# Mutating a nanobody against a folate-pathway pyrophosphokinase

The starting design is a 121-residue nanobody (VHH) that sits across loops, strands and a helix of its target, 2-amino-4-hydroxy-6-hydroxymethyldihydropteridine pyrophosphokinase from Myxococcota. Every structure, gain, loss and neutral effect here is a computational estimate, not a measurement.

Target sequence: MRVVIGLGTNLGDRLATMREAVRRIATFADVVSRSHVYETAPIGPDQPDYLNAAVLVEWRGTALDLLDELRRIEADLGRDREKEMRWGPRTMDLDMLWIDGLVVDEPRLSVPHPRMHERAFALAPLLDVAPEATNPRTNEHYTLPDGQTVTRSNRSL

Starting design: QVQLQESGGGLEQPGGSLRLSCATSGVDFRIHNAGWYRQAPGKQRELVATFNSRGIPYYADFVEGRFTISRDNAKNTVYLQMNGLRPEDTAVYYCHASIVDLVTNLLAAYWGQGTQVTVSS

Co-folded model of the target and the binder:
């Protein structure tokens, strides 16, 4: 199946963390395409700006098996910082944004997220790697929402 | 401000050809992604053809090799060459582009106002 995986991090050297996440994904899935990198403001105070990106992969397992692999990478790269800092831990987020022609609605996994069409930070990298993507819930093509902007980095994944 | 303006629509016979143009106006920008969409009366807007940021084109299945998307970066213009027109191609055709501001690196999306294509029965 063709899957777009969203990457988001404010952890350490953010770009190096993203590149390492992609390298680890490549050990179990075929990485077909990589997006530009985008910068977004943090949600809460006292957090670094996020980087967001995406990769398109070919995956031959189930969506839930892929989720388990992604959660393992998040844990390894995110490193539990509870002993060092318990206030807004730095994270590596790996999300299944979209699966070509498939809706997944499981307790642990909802793909695509019902409101993804409203979120420029997810849509910009998704459209870099899958510009033809349709929302399998509505059969509408994704486009960047009017009136939203994202900052594109000159750095690459 | 960035503006998109379509042109080249009109009335054509079955099997005929039209070339749509989407001119982008503004300063200090680059086209990131661009594409053509169409909407027939009473139907949802649908993708016809698009470029990704690397210039790789994608076409809807119904195009069946009849249309070609291209761009001229010197003129900031995206084209849709439409050959083998059919009555089913009758729609308003819209240009859509995401544009990066070269001064700020902000990416934003824009729609044109549309151009009517009519293919006689």
């Amino acid at each position: 199946m063709r899957v777009v995986i969203g990457l988001g991090t404010n952890l350490g050297d953010r770009l190096a963390t993203m590149r390492e996440a992609v390298r680890r994904i490549a050990t179990f899935a075929d990485v077909v395409s990589r997006s530009h990198v985008y910068e977004t403001a943090p949600i809460g105070p006292d957090q670094p700006d996020y980087l967001n990106a995406a990769v398109l992969v070919e995956w031959r397992g189930t969506a839930l098996d892929l989720l388990d692999e992604l959660r393992r990478i998040e844990a390894d790269l995110g490193r539990d910082r509870e002993k060092e800092m318990r206030w807004g831990p730095r994270t590596m987020d790996l999300d299944m944004l979209w699966i070509d022609g498939l809706v997944v609605d499981e307790p642990r996994l909802s793909v695509p997220h019902p409101r993804m069409h409203e979120r420029a930070f997810a849509l910009a990298p998704l459209l870099d790697v899958a510009p033809e993507a349709t929302n399998p819930r509505t059969n509408e093509h994704y486009t960047l929402p009017d009136g939203q902007t994202v900052t594109r980095s000159n750095r690459s994944l | 401000q960035v503006q998109l303006q379509e042109s080249g629509g009109g009335l054509e016979q079955p099997g005929g050809s039209l070339r749509l143009s989407c001119a982008t106006s503004g300063v200090d920008f680059r086209i990131h992604n661009a594409g053509w969409y169409r909407q027939a009366p009473g139907k949802q807007r649908e993708l016809v053809a698009t470029f990704n940021s690397r210039g790789i084109p994608y076409y809807a299945d119904f195009v069946e090799g009849r249309f070609t998307i291209s761009r001229d970066n010197a003129k900031n213009t995206v084209y849709l060459q439409m050959n083998g027109l059919r009555p089913e191609d009758t729609a308003v055709y819209y240009c859509h582009a995401s544009i990066v501001d070269l001064v700020t690196n902000l990416l934003a999306a824009y729609w044109g106002q549309g151009t009517q294509v009519t293919v006689s029965s």

Residues are numbered sequentially along each chain, without an antibody numbering scheme.

In the binder's CDR1, H32 hydrogen-bonds to target Y38, D128 and R152. CDR2 covers target P131 and reaches target S33, R34 and H36. CDR3 pairs its backbone with target V150 and R152, while its L107 rests against target Y38, L144 and V150. The framework also takes part, meeting target E132, H141 and T143. This design is the first running best.

## Candidate 1: A108G

Relative to the running best, is the A108G variant predicted to be a tighter or a looser binder?

Result: Much looser, by prediction. Binder A108, in CDR3, only grazes target L144, Q148 and T149, yet the glycine variant cannot be placed reliably on the target. Such light contacts do not explain so large a loss. One possibility is that glycine makes the backbone more flexible beside binder L107, which pairs with target V150. The mutation is dropped.

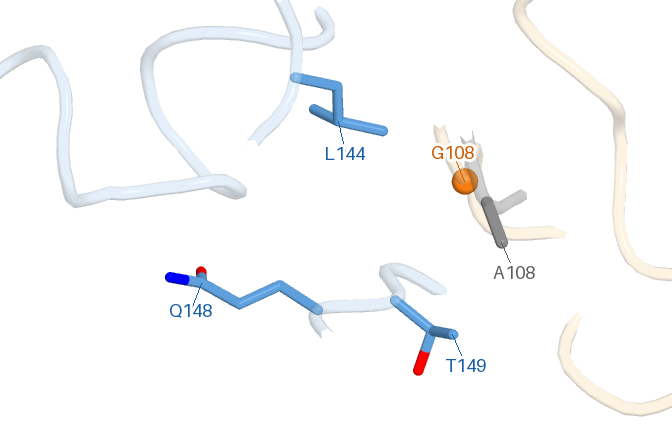
A108G overlaid on the earlier pose near target L144, Q148 and T149, with the old side chain gray, the new residue orange and the target's residues blue. Only one of the repeated predictions is pictured each time, with dashes for its possible hydrogen bonds; the text goes by what most predictions agree on, which may be fewer bonds.

## Candidate 2: Y58Q/N105Q/L106F/L107M

Were the binder to carry Y58Q/N105Q/L106F/L107M, how would it fare against the target?

Result: It is predicted to fare far worse than the running best. Binder Y58 lies against target P131 and E132, and binder N105, L106 and L107 run along target V150 to R152. The variant has no dependable binding geometry. Removing an aromatic ring while reshaping two leucines may spoil the fit, but no single mutation can be blamed. None is kept.

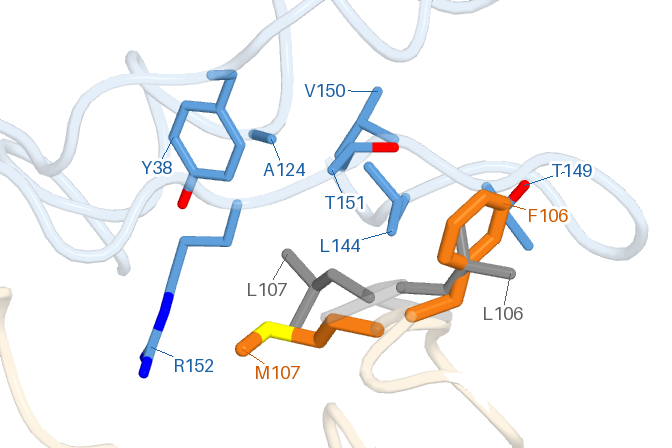
L106F and L107M overlaid on the earlier pose, with target Y38, L144, V150 and T151.

## Candidate 3: H32N

Is H32N computed to be favourable or unfavourable for binding?

Result: Strongly unfavourable in the model. Besides making its hydrogen bonds, binder H32 leans against target H36 and R152. With asparagine, no convincing complex emerges. Asparagine can donate and accept hydrogen bonds but is shorter and has no ring, so it may be unable to hold this site with the rest of the starting design unchanged. The running best stands.

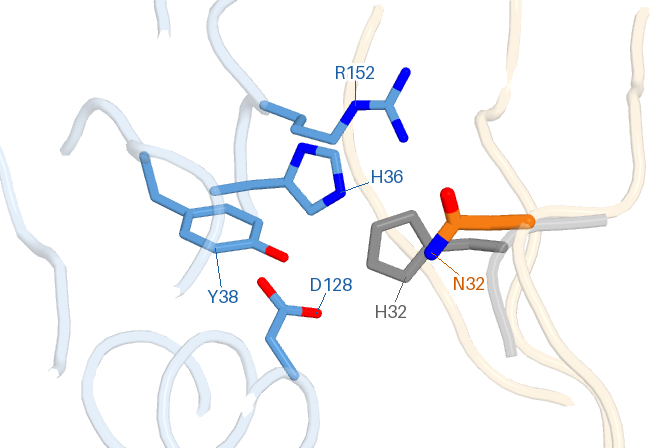
H32N superimposed on the earlier pose among target H36, Y38, D128 and R152.

## Candidate 4: H32L/Y58H/N105M/A108S

How does predicted affinity change with H32L/Y58H/N105M/A108S?

Result: Predicted affinity falls sharply. The variant's placement is too uncertain to read new contacts. A leucine side chain cannot reproduce the hydrogen bonds from binder H32 to target Y38, D128 and R152, which is a plausible cause. The other mutations also alter interface positions and may share the blame. The set is discarded.

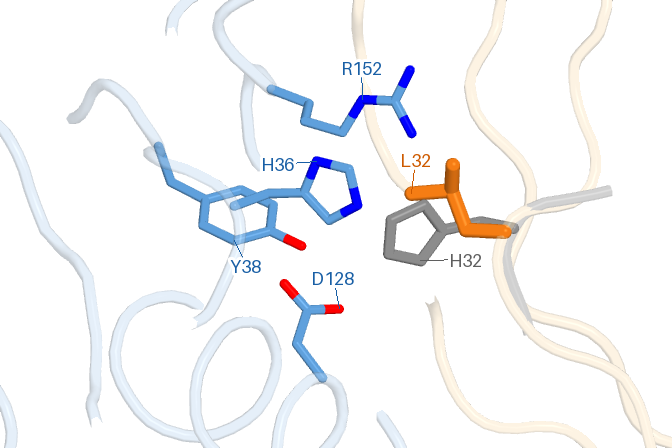
H32L overlaid on the earlier pose beside target H36, Y38, D128 and R152.

## Candidate 5: Y58V/T104D/N105D/L107W

True or false: the Y58V/T104D/N105D/L107W variant is predicted to bind less tightly than the running best?

Result: True; modelled binding is far weaker. Binder T104 only brushes target T151, and binder N105 bonds to target R152 through the backbone. No trustworthy pose shows what replaces these contacts. Adjacent aspartates might strain the loop, tryptophan might crowd target Y38, L144 and V150, and valine might fall short of target E132. These effects cannot be separated, and none of the mutations is retained.

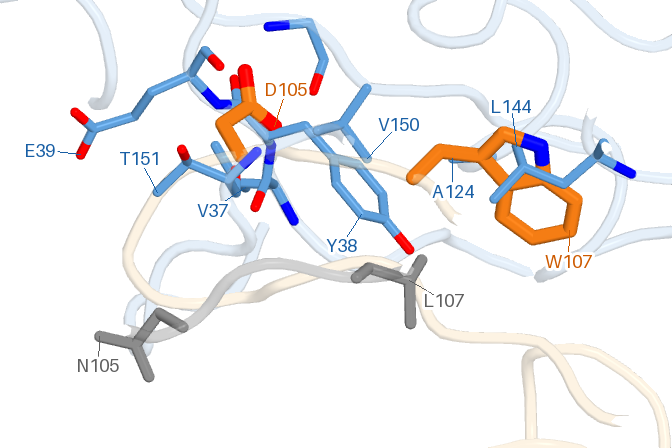
L107W and N105D placed on the earlier pose, with target Y38, A124, L144, V150 and T151.

## Candidate 6: S53R

Is the S53R variant expected to be a stronger binder than the running best?

Result: No, it is expected to be much weaker. Binder S53, in CDR2, hydrogen-bonds to target H36, whereas the arginine variant finds no settled position. A long, positively charged side chain probably fits poorly where a small hydroxyl approaches the target closely. Serine stays.

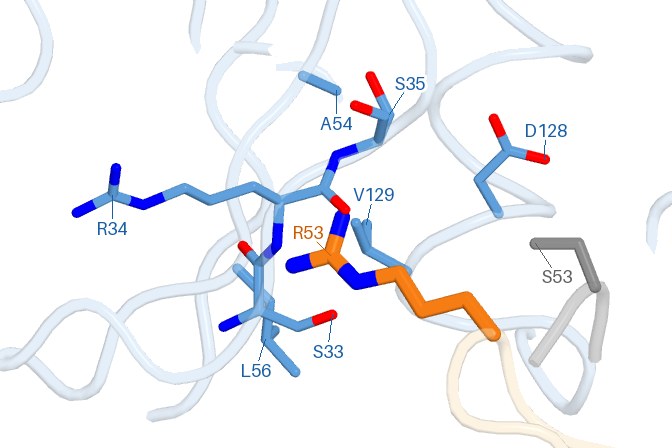
S53R overlaid on the earlier pose near target S33, R34, S35, D128 and V129.

## Candidate 7: L107Y

Does L107Y make predicted binding tighter or looser than that of the running best?

Result: Far looser, as computed. Binder L107 nestles among target Y38, L144 and V150, and tyrosine here is enough to leave the complex poorly defined. Its longer, rigid ring and polar hydroxyl likely mismatch a nonpolar site that accommodates branched leucine. The starting design remains the running best.

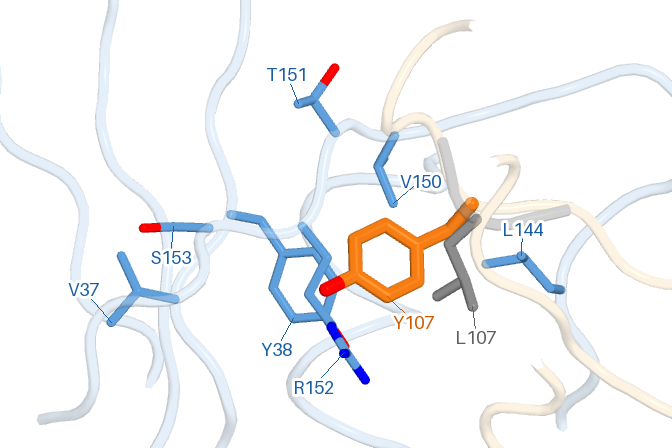
L107Y superimposed on the earlier pose, with target Y38, L144, V150 and R152.

## Candidate 8: H32N/R54E/S98N/V103E

Were the binder to carry H32N/R54E/S98N/V103E, how would it compare with the running best?

Result: It is predicted to fare far better. Binder N32 gives up histidine's ring contacts with target H36 and R152 but keeps the hydrogen bonds to target Y38, D128 and R152. Binder E54 still bonds to the backbone of target R34, and now rests against target S33, to which the arginine had a hydrogen bond. Binder N98 gains light contact with target L127 and L144. Binder E103, like the valine before it, makes no lasting contact.

The interface also shifts elsewhere. Binder N33 gains a hydrogen bond to the backbone of target L127, binder N52 meets target V129, and binder Y37 moves from target T143 to H141. Binder S53 loses its bond to target H36, and binder H96 leaves target T143.

H32N alone is strongly unfavourable, so its effect evidently depends on its companions. Replacing a positive charge with a negative one near target R34 may help, but R54E is never isolated and the credit belongs to the set. All four mutations carry forward in the new running best.

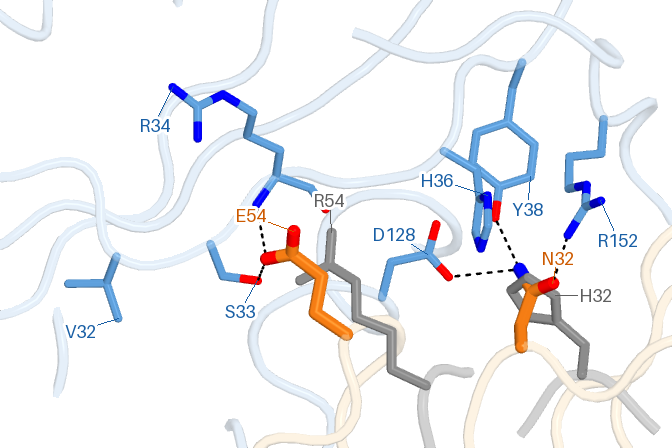
H32N and R54E with target S33, R34, H36, Y38, D128 and R152.

## Candidate 9: L107G

Is L107G predicted to be favourable or unfavourable for binding?

Result: Highly unfavourable, by prediction. Binder L107 now touches target A124 as well as Y38, L144 and V150. Glycine could in principle keep the backbone hydrogen bond to target V150, yet the variant has no reliable pose. It probably leaves the nonpolar site empty and loosens the loop. Together with L107Y, this suggests that both size and shape matter. Leucine is kept.

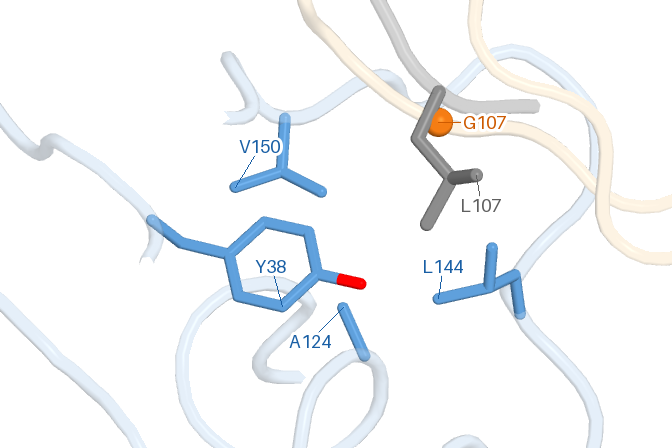
L107G overlaid on the earlier pose among target Y38, A124, L144 and V150.

## Candidate 10: Y58W/N98S/L107F/A109E

What happens to predicted affinity with Y58W/N98S/L107F/A109E?

Result: Predicted affinity drops steeply. The new contacts cannot be established. Phenylalanine may fit the leucine site poorly, and A109E puts a charge where alanine skims the nonpolar target L144. Y58W enlarges the ring beside target E132, and N98S undoes part of the successful set. Any of these could contribute, and the running best is unchanged.

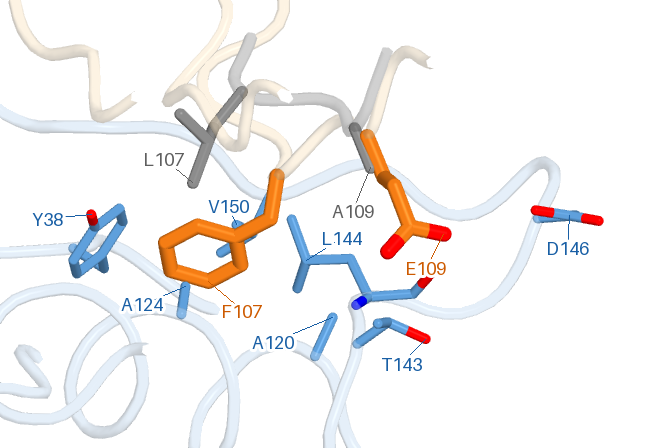
L107F and A109E placed on the earlier pose near target Y38, A124, L144, D146 and V150.

## Candidate 11: N52R/S53A/E54T/Y58Q

True or false: the N52R/S53A/E54T/Y58Q variant is expected to bind less tightly than the running best?

Result: True, and by a wide predicted margin. In the running best, binder N52, S53 and E54 hydrogen-bond to the backbone of target V129, D128 and R34, respectively, while binder Y58 lies against target E132. With all of them changed, the binder's position becomes uncertain. A bulky arginine, a lost hydroxyl and a shortened, uncharged side chain plausibly disrupt this close polar fit, though their separate roles are unknown. The set is dropped.

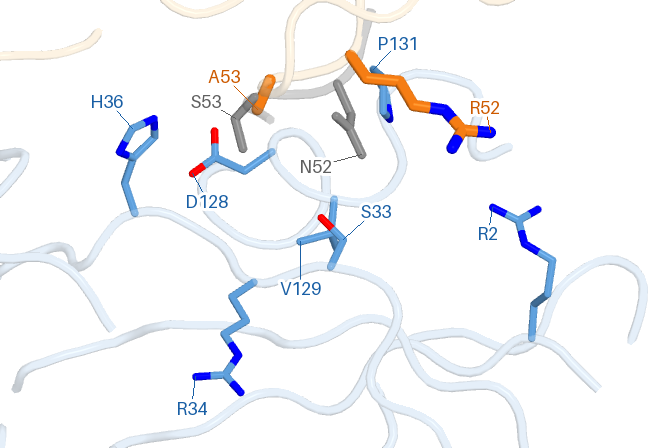
N52R and S53A with target S33, R34, D128, V129 and P131.

## Candidate 12: N32Y/Y58N/N98L/N105Q

Is the N32Y/Y58N/N98L/N105Q variant modelled as a stronger binder than the running best?

Result: No, it is modelled as far weaker. No credible arrangement of the complex is found. Tyrosine may be too large to take over the hydrogen bonds from binder N32 to target Y38, D128 and R152, but the accompanying mutations prevent a firm assignment. None carries forward.

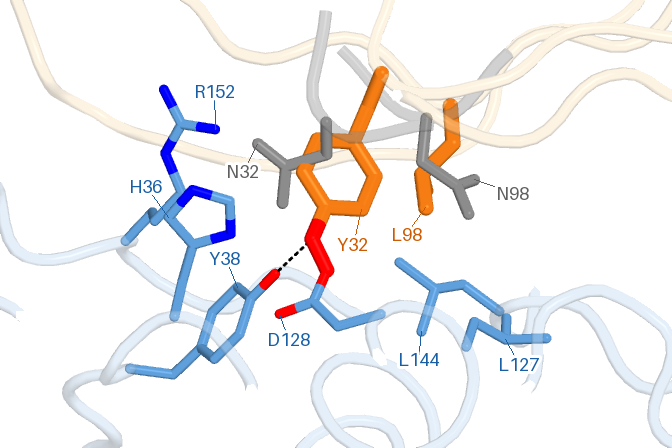
N32Y and N98L with target Y38, L127, D128, L144 and R152.

## Candidate 13: R30E

Relative to the running best, is the R30E variant predicted to bind more tightly or more loosely?

Result: More tightly, by prediction. Binder R30, in CDR1, holds a positive charge close to target R152, which is also positive. Glutamate forms a salt bridge with that arginine instead, and binder N33 gains contact with target P131. Turning repulsion into attraction is the likely reason for the improvement. R30E joins the running best.

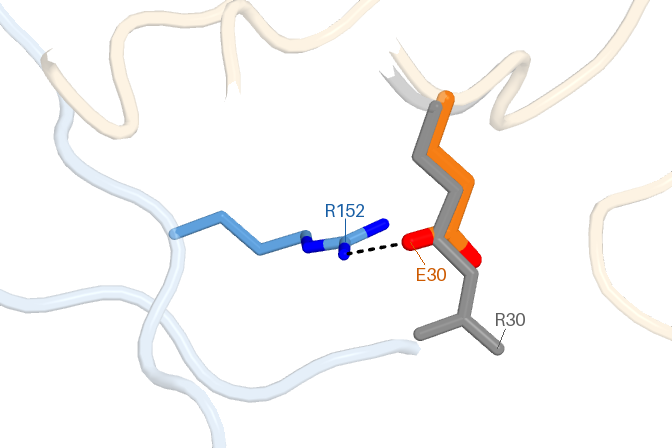
R30E beside target R152.

## Candidate 14: N33Y

Were the binder to carry N33Y, how would it fare against the target?

Result: It is predicted to be about on par with the running best. Binder N33 hydrogen-bonds to the backbone of target L127 and touches target P131. Tyrosine loses the bond but lies against both residues, while binder L107 loses contact with target A124 and L144. The ring's added surface may roughly offset these losses. With no clear gain, asparagine stays.

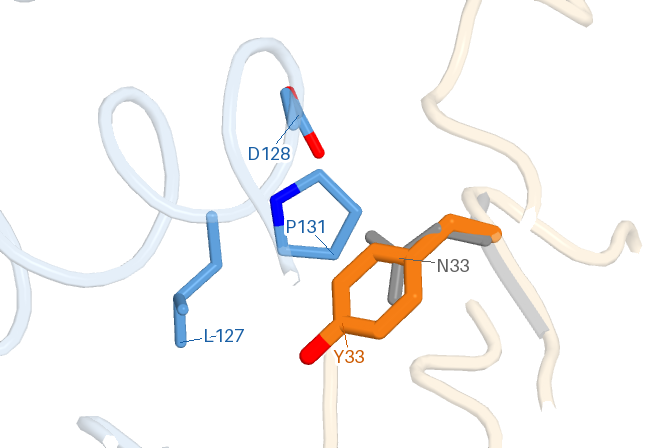
N33Y with target L127, D128 and P131.

## Candidate 15: N33I/T50K/Y58H/V100Q

Is N33I/T50K/Y58H/V100Q computed to be favourable or unfavourable for binding?

Result: Very unfavourable in the model. Binder N33, T50 and Y58 together cover target P131 and E132, and binder V100 rests against target R152. The variant cannot be positioned with confidence. Lysine might seem a good partner for target E132, but it may be too long for the space threonine occupies. With four simultaneous mutations, that remains a guess. None is kept.

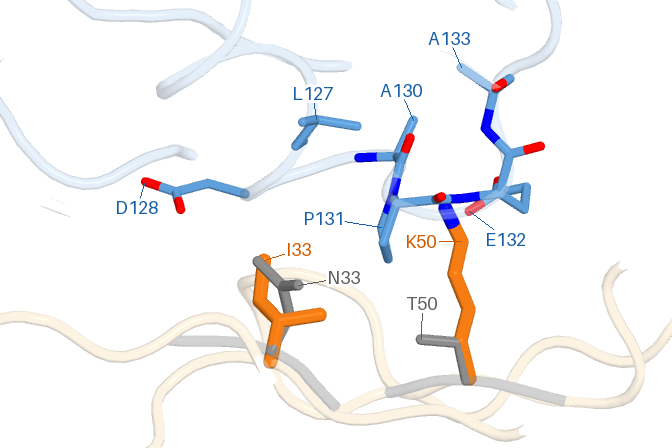
N33I and T50K overlaid on the earlier pose near target L127, D128, P131 and E132.

## The best design and what the target wants

The best design overall is candidate 13, which carries R30E/H32N/R54E/S98N/V103E. It is predicted to bind far better than the starting design, and its interface is modelled with confidence.

Final design: QVQLQESGGGLEQPGGSLRLSCATSGVDFEINNAGWYRQAPGKQRELVATFNSEGIPYYADFVEGRFTISRDNAKNTVYLQMNGLRPEDTAVYYCHANIVDLETNLLAAYWGQGTQVTVSS

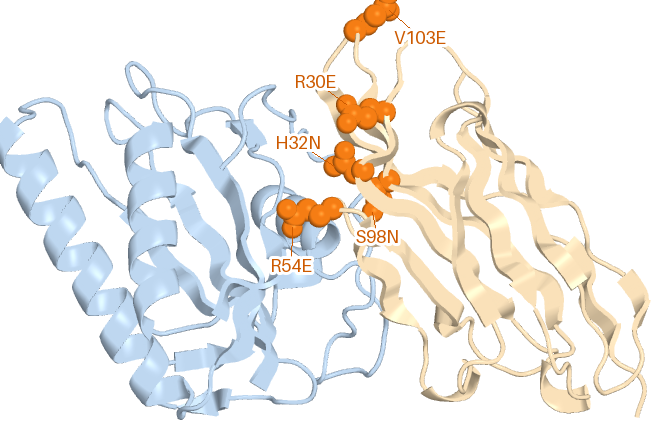
The whole final complex, with the target pale blue, the binder pale orange and the side chains that differ from the start as orange spheres.

In CDR1, the predictions favour an acidic residue at binder position 30, opposite target R152, and a compact hydrogen-bonding residue at 32, facing target Y38, D128 and R152. Asparagine serves there in the company of R54E/S98N/V103E, but not as a lone mutation. Position 33 accepts asparagine or tyrosine about equally.

In CDR2, the favoured design uses polar N52, small S53 and acidic E54 to bond with the target's backbone at V129, D128 and R34. Binder T50 and Y58, with framework Y37 and L47, cover target P131, E132 and H141.

In CDR3, the predictions favour leucine at binder position 107, against target Y38, A124 and L144. Nearby, binder N105 pairs its backbone with target R152, and binder V100 lies against the same arginine.

The clearest things to avoid in the binder are arginine at 30 or 53, tyrosine or glycine at 107, and glycine at 108. Every candidate that replaces Y58 or N105 also fares far worse, but always alongside other mutations, so keeping those residues is prudent without being a demonstrated requirement.